A binder for this site on a bacterial DUF302 domain-containing protein had to cover a chemically mixed surface. Nonpolar side chains from strands and helices lay beside charged groups and exposed backbone, so the problem was to bury the greasy patches without depriving the polar groups of partners. Every structure and effect described here is a prediction, and no binding measurements were involved.

Target sequence: MNAEVFLAETQKSIPRFIKDLGKAMAMQGFMIHNEDRMEMVHHFGHHGVDLADGFDLHMVQVCAPKKSAQSLMKNLERAVLLPRYIVVFSKDGKTQVRMLQISDALVAQLVDDAEFPAQHVAVCESLVLAIKEAL

Starting sequence of the 80-residue minibinder: VSEDEREREALRLLRAEAEFRLEEVDEEEEEADEEIEELRREHGPGDEDVRRLARGLDRYFDEVRRAIDRNLDKLDRLLQ

Predicted structure:
């Protein structure tokens, strides 16, 4: 399977999970980049879309700033898969966590690059470990 | 749900991420434009280093958008 979704859930509130996620990611050299824009209620409301009460989708943008910049200097086409997103929302009283994982073969189809496919898989594996630590 | 159906749903989500990424690039450019304006106020509108930085950022954002657009085209073909 070339593409799948990593699924997890926690009893932590979204703010508590994101705080713990940021700490776990920092241990591996990652940071949350869009802390002021991750709440999609503000994004959709800005475009005039009415949302149900309690809509709390978060798109958490994650990067390693220096490594990402160095990677993009080698091949700007890598920008189609940098940064990574972790999706966080409430369902049935629990915080849900989702992250896309795509194979090195699919990365190679999307980005003409000899090194990036393996590097992207490794980044996603590190982020899964950070998510598990924060649950 | 079959393995093929799960993979196609993951590809649809990847496409949605690419569309969201494109909107985020627009917001990142707006923030960069504000920073350039502040530098122009600090260093003067003719400062050569600030002008070079502004041109470099314009090229960067244009190139990133084009790359994401090509990626969306590839994802559309995979989803057909």
């Amino acid at each position: 399977m070339n593409a799948e979704v990593f699924l997890a859930e926690t009893q932590k509130s979204i703010p508590r999970f994101i705080k713990d996620l940021g700490k776990a990611m920092a241990m591996q050299g990652f940071m949350i980049h869009n802390e002021d824009r991750m709440e999609m209620v503000h994004h959709f409301g800005h475009h005039g879309v009415d949302l149900a009460d309690g809509f709390d989708l978060h798109m958490v943008q994650v990067c390693a700033p220096k490594k990402s910049a160095q990677s993009l200097m080698k091949n700007l086409e890598r920008a189609v898969l940098l940064p990574r997103y972790i999706v966080v929302f409430s369902k049935d009283g629990k915080t849900q966590v989702r992250m896309l994982q795509i194979s090195d073969a699919l990365v190679a189809q999307l980005v003409d690059d000899a090194e990036f496919p393996a590097q992207h898989v490794a980044v996603c594996e590190s982020l899964v470990l950070a998510i598990k630590e924060a649950l | 749900v079959s393995e093929d159906e799960r993979e196609r749903e993951a590809l649809r989500l990847l496409r949605a991420e690419a569309e969201f990424r494109l909107e985020e690039v627009d917001e990142e450019e707006e923030e960069a434009d504000e920073e350039i304006e502040e530098l122009r106020r600090e260093h003067g509108p003719g400062d050569e280093d600030v002008r070079r930085l502004a041109r470099g950022l314009d090229r960067y954002f244009d190139e990133v958008r084009r790359a994401i657009d090509r990626n969306l085209d590839k994802l559309d073909r995979l989803l057909q």

The binder's first helix ran from the target's N-terminus across its strands, while its second lay against helical parts of the target. Each trial made one replacement in the baseline, the best design so far, and only improvements were carried forward.

## Trial 1: N71K

N71, in the binder's second helix, rested against the target's V80. With lysine in its place, the binder was predicted to bind far worse. The model could no longer position it reliably, so the new contacts were unknown. A long, charged side chain may have been hard to accommodate beside a nonpolar valine. The starting design remained the baseline.

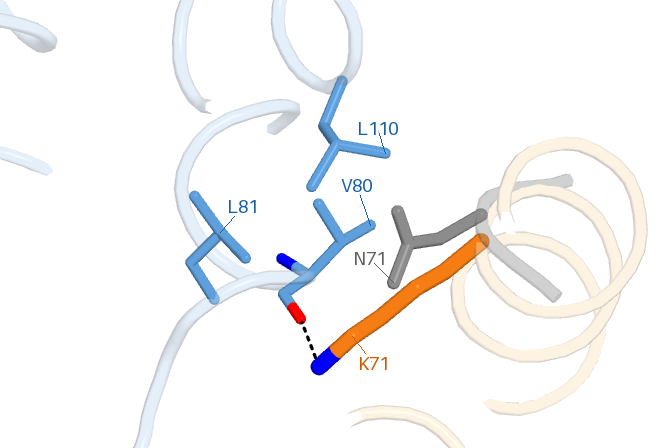
N71K beside target V80, L81 and L110, with the old side chain gray, the new one orange and target residues blue. In every panel, a dashed line is a polar contact in that particular model; the discussion ignores those that don't recur across predictions.

## Trial 2: L13M

L13, in the first helix, touched L100 on a target strand. Swapping in methionine made for a stronger binder in the prediction. M13 kept that contact and also reached the target's V5, V87 and R98. Its unbranched, flexible side chain probably spread over strand surface that the shorter leucine had left uncovered. L13M entered the baseline.

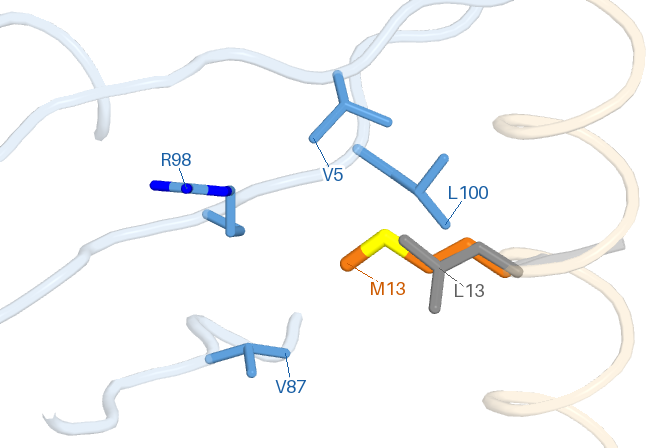
L13M with target V5, V87, R98 and L100.

## Trial 3: R70Y

R70, in the second helix, formed a salt bridge with the target's E77. According to the structural model, tyrosine here greatly decreased binding. No dependable arrangement of the complex emerged. The replacement had both removed a charge and introduced a rigid ring, and this trial alone could not separate those effects. It was discarded.

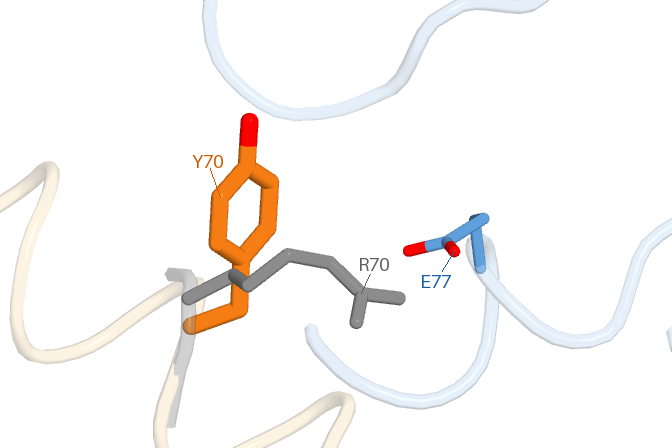
R70Y with target E77.

## Trial 4: N71V

Valine replaced the binder's N71, the asparagine lying against target V80. Predicted binding went down, and the baseline stood. V71 touched both V80 and L110 of the target, but the binder's V64 lost target A79, and its E24 exchanged a salt bridge to target R37 for hydrogen bonds to Q61 and Y85. Valine branches close to the backbone and suits helices poorly, so it may have shifted the binder at a cost that the added contact did not repay.

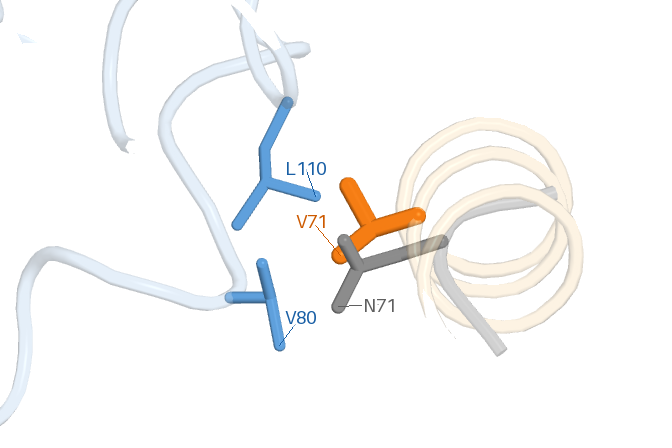
N71V with target V80 and L110.

## Trial 5: L75N

L75, in the second helix, leaned on the target's L110. With asparagine there, the modelled binder bound about as well as before. N75 only grazed L110, but the binder's L14 moved from target I102 to L110, and its L78 met target L106. Neighboring leucines apparently made up for the loss. The baseline kept L75.

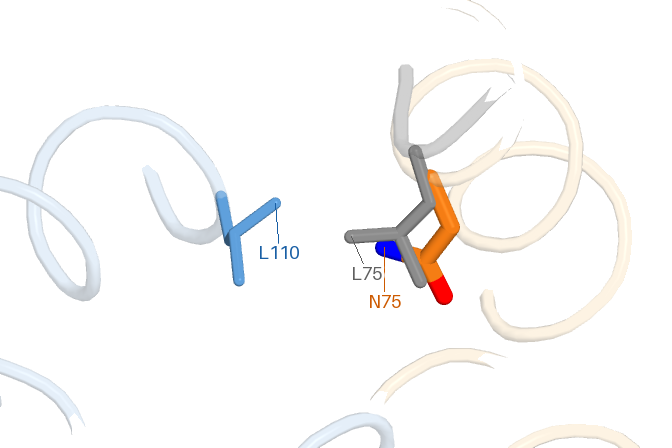
L75N with target L110.

## Trial 6: L11P

L11, in the first helix, touched the target's A3. Introducing proline was predicted to leave a much weaker binder. P11 made no lasting contact, the binder's E3 and E7 lost target M1, and E7 also lost its hydrogen bond to the backbone of target N2. The binder's V1 and R6 met target L7 instead. Proline lacks the backbone hydrogen that a helix needs, and probably distorted this whole segment. Leucine was retained.

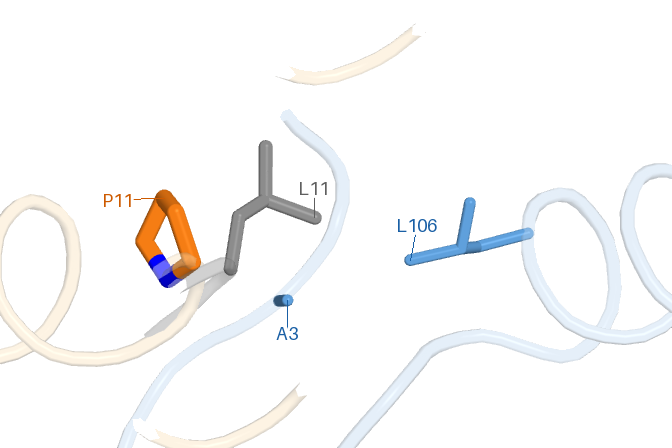
L11P with target A3 and L106.

## Trial 7: E7Y

E7, in the first helix, lay against the target's M1 and hydrogen-bonded to the backbone of N2. In the structural model, tyrosine sharply reduced binding. Y7 merely brushed target A3 and L106, and the hydrogen bond was gone. The binder's A10 also lost target A3 and E4, while M13 lost target V87. The glutamate seemed to have held the target's N-terminus in place for neighboring contacts, and it stayed in the baseline.

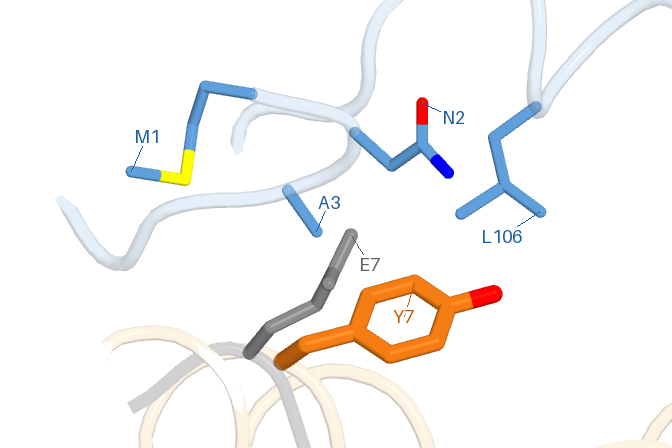
E7Y with target M1, N2, A3 and L106.

## Trial 8: E7P

Proline next replaced the binder's E7, the partner of target M1 and N2. Computed binding fell steeply, and the replacement was dropped. The model gave no trustworthy placement for the binder. Proline could not reproduce the side-chain hydrogen bond and was likely to strain the helix as well.

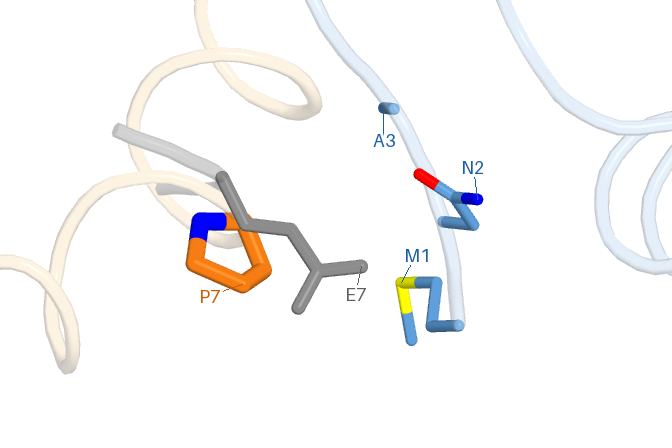
E7P with target M1, N2 and A3.

## Trial 9: E17M

E17, in the first helix, formed a salt bridge with the target's R84 and touched Y85 and L100. With methionine in place, the binder was expected to bind about equally well. M17 lay against target M59 and Y85 without the salt bridge, and the binder's M13 lost target V87. Either the new nonpolar contact offset these losses or the charge pair had contributed little. The baseline was unchanged.

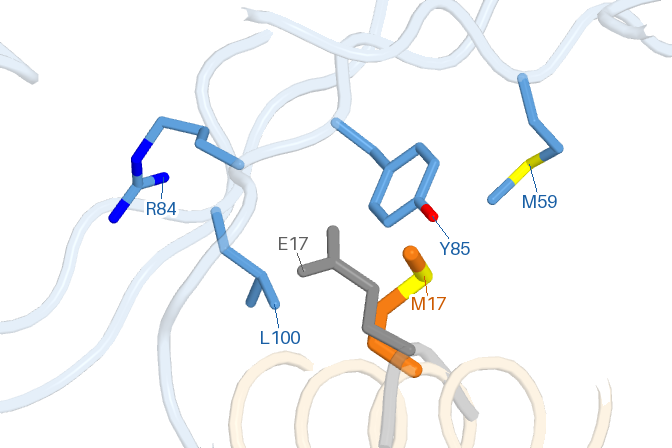
E17M with target M59, R84, Y85 and L100.

## Trial 10: A10S

A10, in the first helix, sat against the target's A3 and E4. Exchanging it for serine gave a far weaker binder in the prediction, and alanine was kept. The complex was too uncertain for its contacts to be read. Serine adds only a hydroxyl, but in a close-fitting spot that group might have lost water without finding a partner. It also favors a helix less than alanine does.

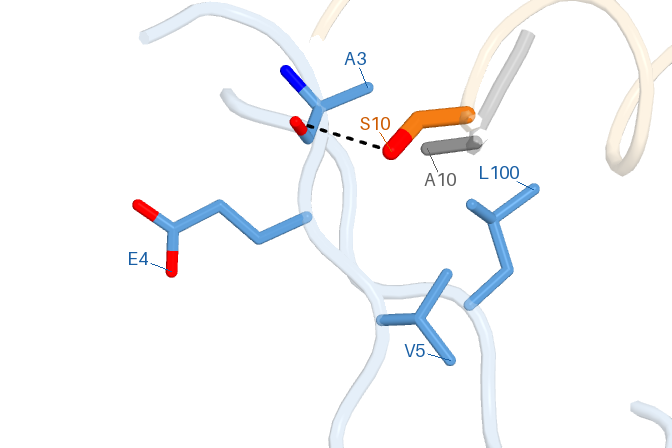
A10S with target A3, E4, V5 and L100.

## Trial 11: E7V

Valine was tried in place of the binder's E7, which touched target M1 and bonded to the N2 backbone. The model indicated a large decrease in binding. V7 only skimmed target M1 and A3, the binder's E3 lost M1, and its A10 lost A3 and E4. A hydrogen bond gained between binder E23 and target H43 did not compensate. Tyrosine, proline and valine differ widely in shape, so the loss of glutamate's backbone hydrogen bond was a likely common cause. E7 remained.

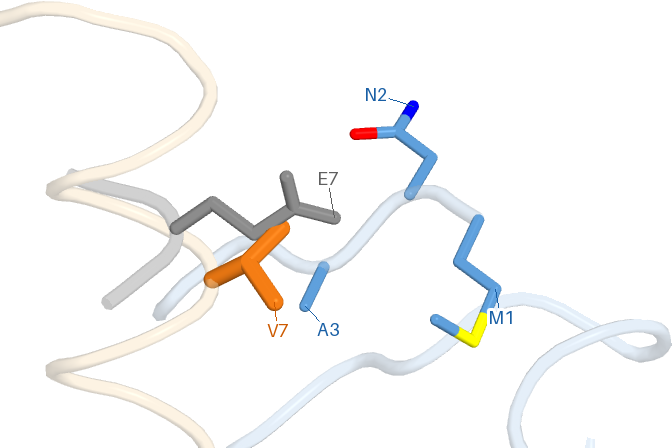
E7V with target M1, N2 and A3.

## Trial 12: E24N

E24, farther along the first helix, paired with R37 in a target loop. On replacement with asparagine, predicted binding held roughly steady. N24 made only faint contact with target Q61 and Y85. The binder's E17 also lost its salt bridge to target R84, while its R21 gained contact with target L82. Such charge pairs may have been worth little because water competes for them. The replacement was not adopted.

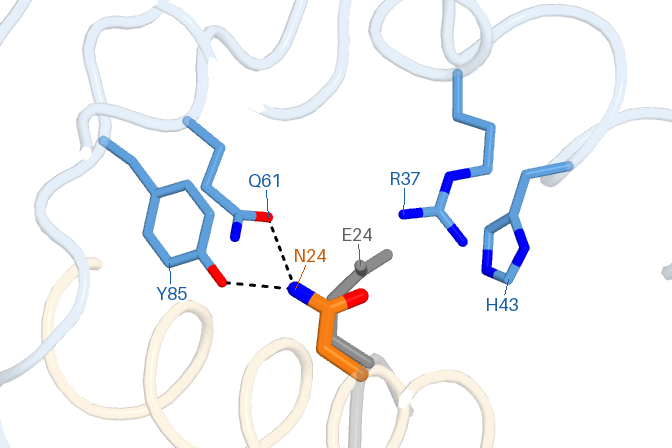
E24N with target R37, H43, Q61 and Y85.

## Trial 13: N71Y

Tyrosine replaced the binder's N71 beside target V80. With the ring in place, the modelled binder bound far worse, and the baseline stood. Y71 reached target V80, L81 and L110, although the binder's M13 lost target V87. The broader contact did not explain the decline. Since lysine and valine had also fared worse, the position seemed to prefer a compact polar residue, with long or bulky ones costing most.

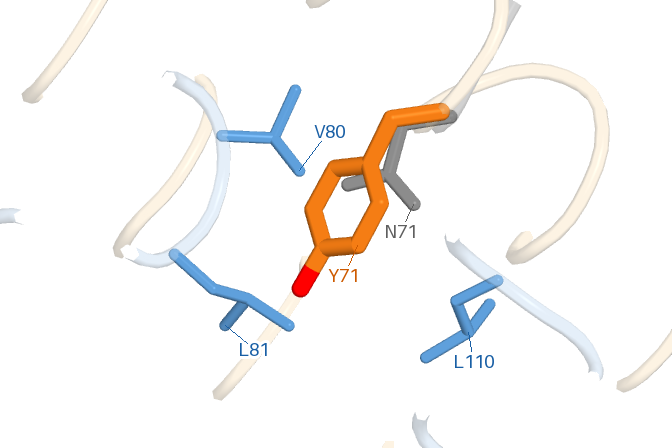
N71Y with target V80, L81 and L110.

## Trial 14: R70S

Serine replaced the binder's R70, the salt-bridge partner of target E77. The swap was predicted to leave an about equally good binder. S70 had no persistent target contact, and binder E23 gained a hydrogen bond to target H43. The salt bridge thus appeared dispensable, suggesting that the penalty for R70Y had come from the ring more than from the missing charge. Arginine stayed in the baseline.

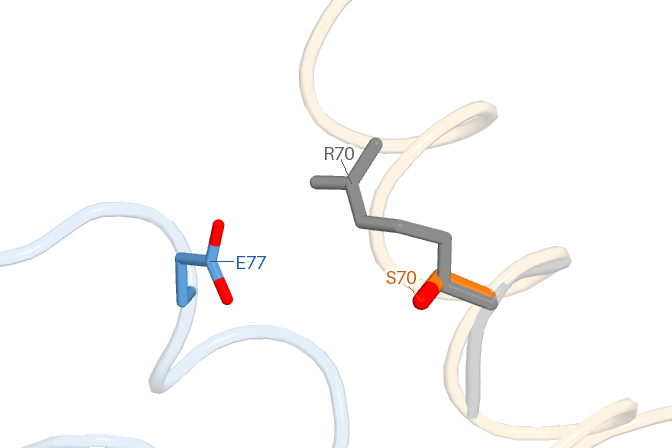
R70S with target E77.

## Trial 15: E17T

Threonine replaced the binder's E17, which contacted target R84, Y85 and L100. According to the model, binding was essentially unaffected. T17 retained only Y85, while binder L14 lost target I102 and binder E23 bonded to target H43. Both methionine and threonine had now been tolerated, so the salt bridge was probably not essential, and each had preserved contact with Y85. The baseline kept glutamate.

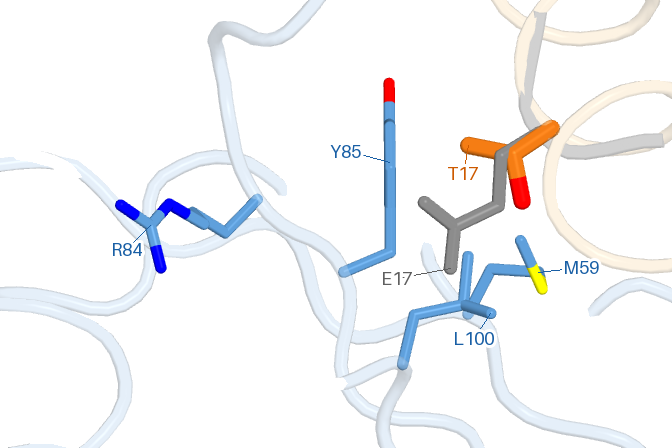
E17T with target M59, R84, Y85 and L100.

## Trial 16: R21A

R21, in the first helix, hydrogen-bonded to the backbone of the target's L82 and lay against P83. With alanine, computed binding dropped a long way. A21 scarcely reached target Y85, and the binder's M13 lost target V87. A methyl group could neither span the gap to this loop nor donate a hydrogen bond, which probably accounted for the loss. The replacement was set aside.

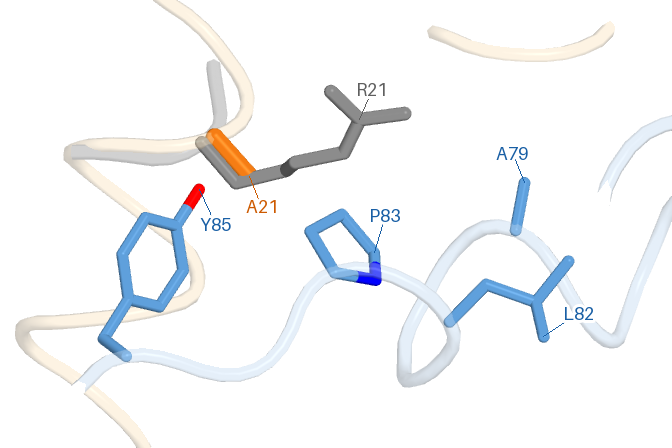
R21A with target A79, L82, P83 and Y85.

## Trial 17: R21K

Lysine then replaced the binder's R21, which met the target loop at L82 and P83. With lysine in place, the binder was predicted to bind much as before. K21 preserved the backbone hydrogen bond and rested against L82. Set beside the alanine result, this suggested that a long, positively charged side chain was sufficient, whichever group it ended in. Arginine remained in the baseline.

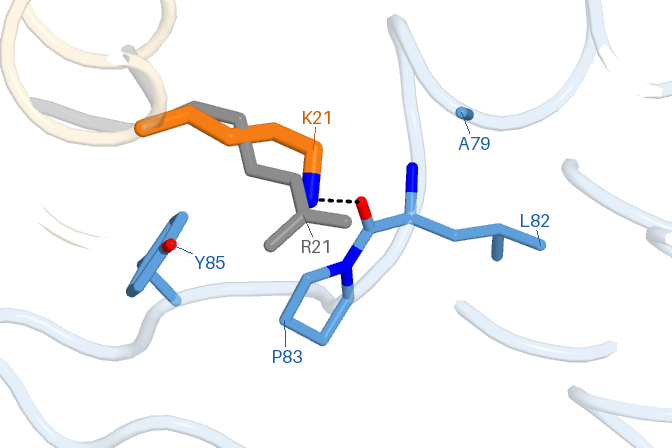
R21K with target A79, L82, P83 and Y85.

## Trial 18: A10V

Valine replaced the binder's A10, next to target A3 and E4. The substitution left a much weaker binder in the prediction and was discarded. Once more the model could not settle on a binding arrangement. Polar serine and nonpolar valine had both been costly, which pointed to a space too tight for more than a methyl group, although their weaker preference for helices may have contributed.

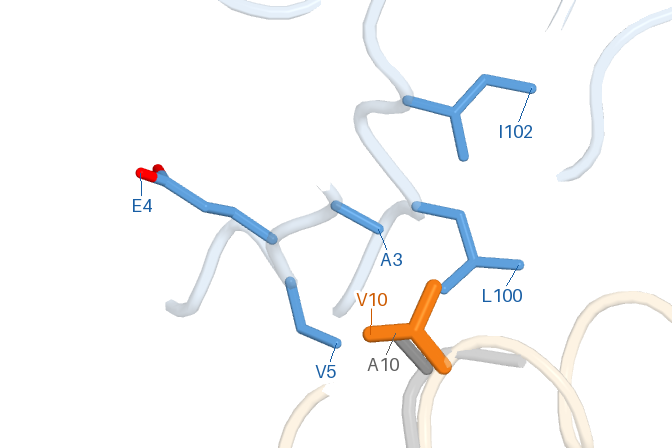
A10V with target A3, E4, V5, L100 and I102.

## Trial 19: L14F

L14, in the first helix, touched the target's L100 and I102. According to the structural model, phenylalanine increased binding. F14 kept those contacts and extended to target L81 and L110. The binder's L75 gave up L110, and its E24 gained a hydrogen bond to target Q61. The larger ring probably filled a nonpolar hollow between the target's strand and helices more completely than leucine had. L14F joined the baseline.

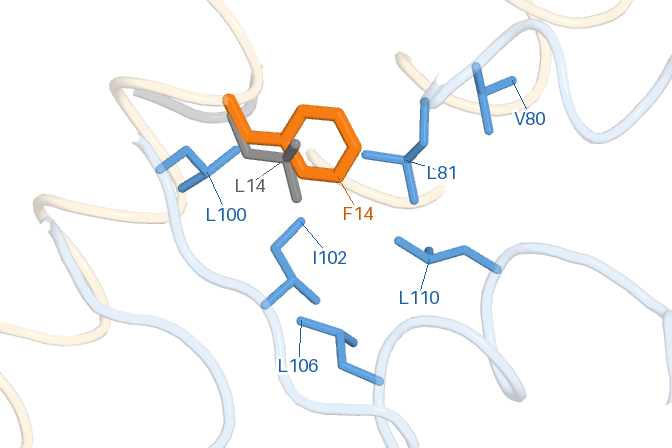
L14F with target V80, L81, L100, I102, L106 and L110.

## What the target favored

The best design carried L13M and L14F and was predicted to bind far better than the start, with a confidently modelled interface.

Final sequence: VSEDEREREALRMFRAEAEFRLEEVDEEEEEADEEIEELRREHGPGDEDVRRLARGLDRYFDEVRRAIDRNLDKLDRLLQ

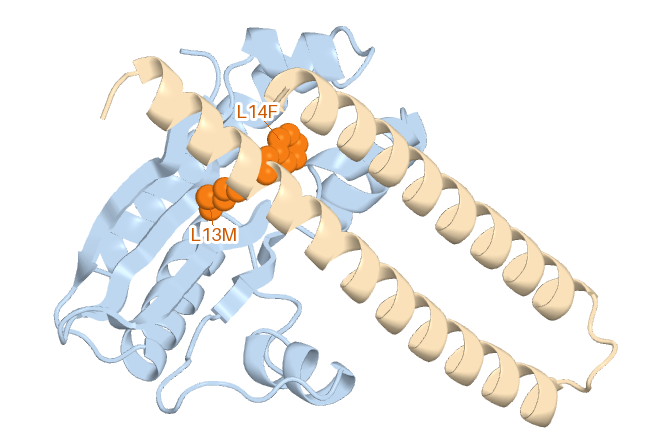
The final complex, with the target pale blue, the binder pale orange and the side chains that differ from the start as orange spheres.

The predictions favored fuller nonpolar coverage around target L100: a flexible methionine at binder position 13, reaching toward target V5 and V87, and an aromatic ring at 14, spanning target L81, I102 and L110. Near the target's N-terminus they favored glutamate at binder position 7, bonded to the backbone, and alanine at 10. Binder position 21 appeared to need a long basic residue, although in the final model R21 lay against target P83 and Y85 without its earlier hydrogen bond. Asparagine was the best residue tried at binder position 71. The binder's F20, Y60, V64 and K74 also contacted the target but were not tested.

The salt bridges from binder positions 17, 24 and 70, and the leucine at 75, could each be given up with little predicted change. The models disfavored proline in the first helix, anything larger than alanine at 10, a short side chain at 21, and tyrosine at 70 or 71. Added bulk was predicted to help only at 13 and 14, where the target apparently had nonpolar surface left to cover.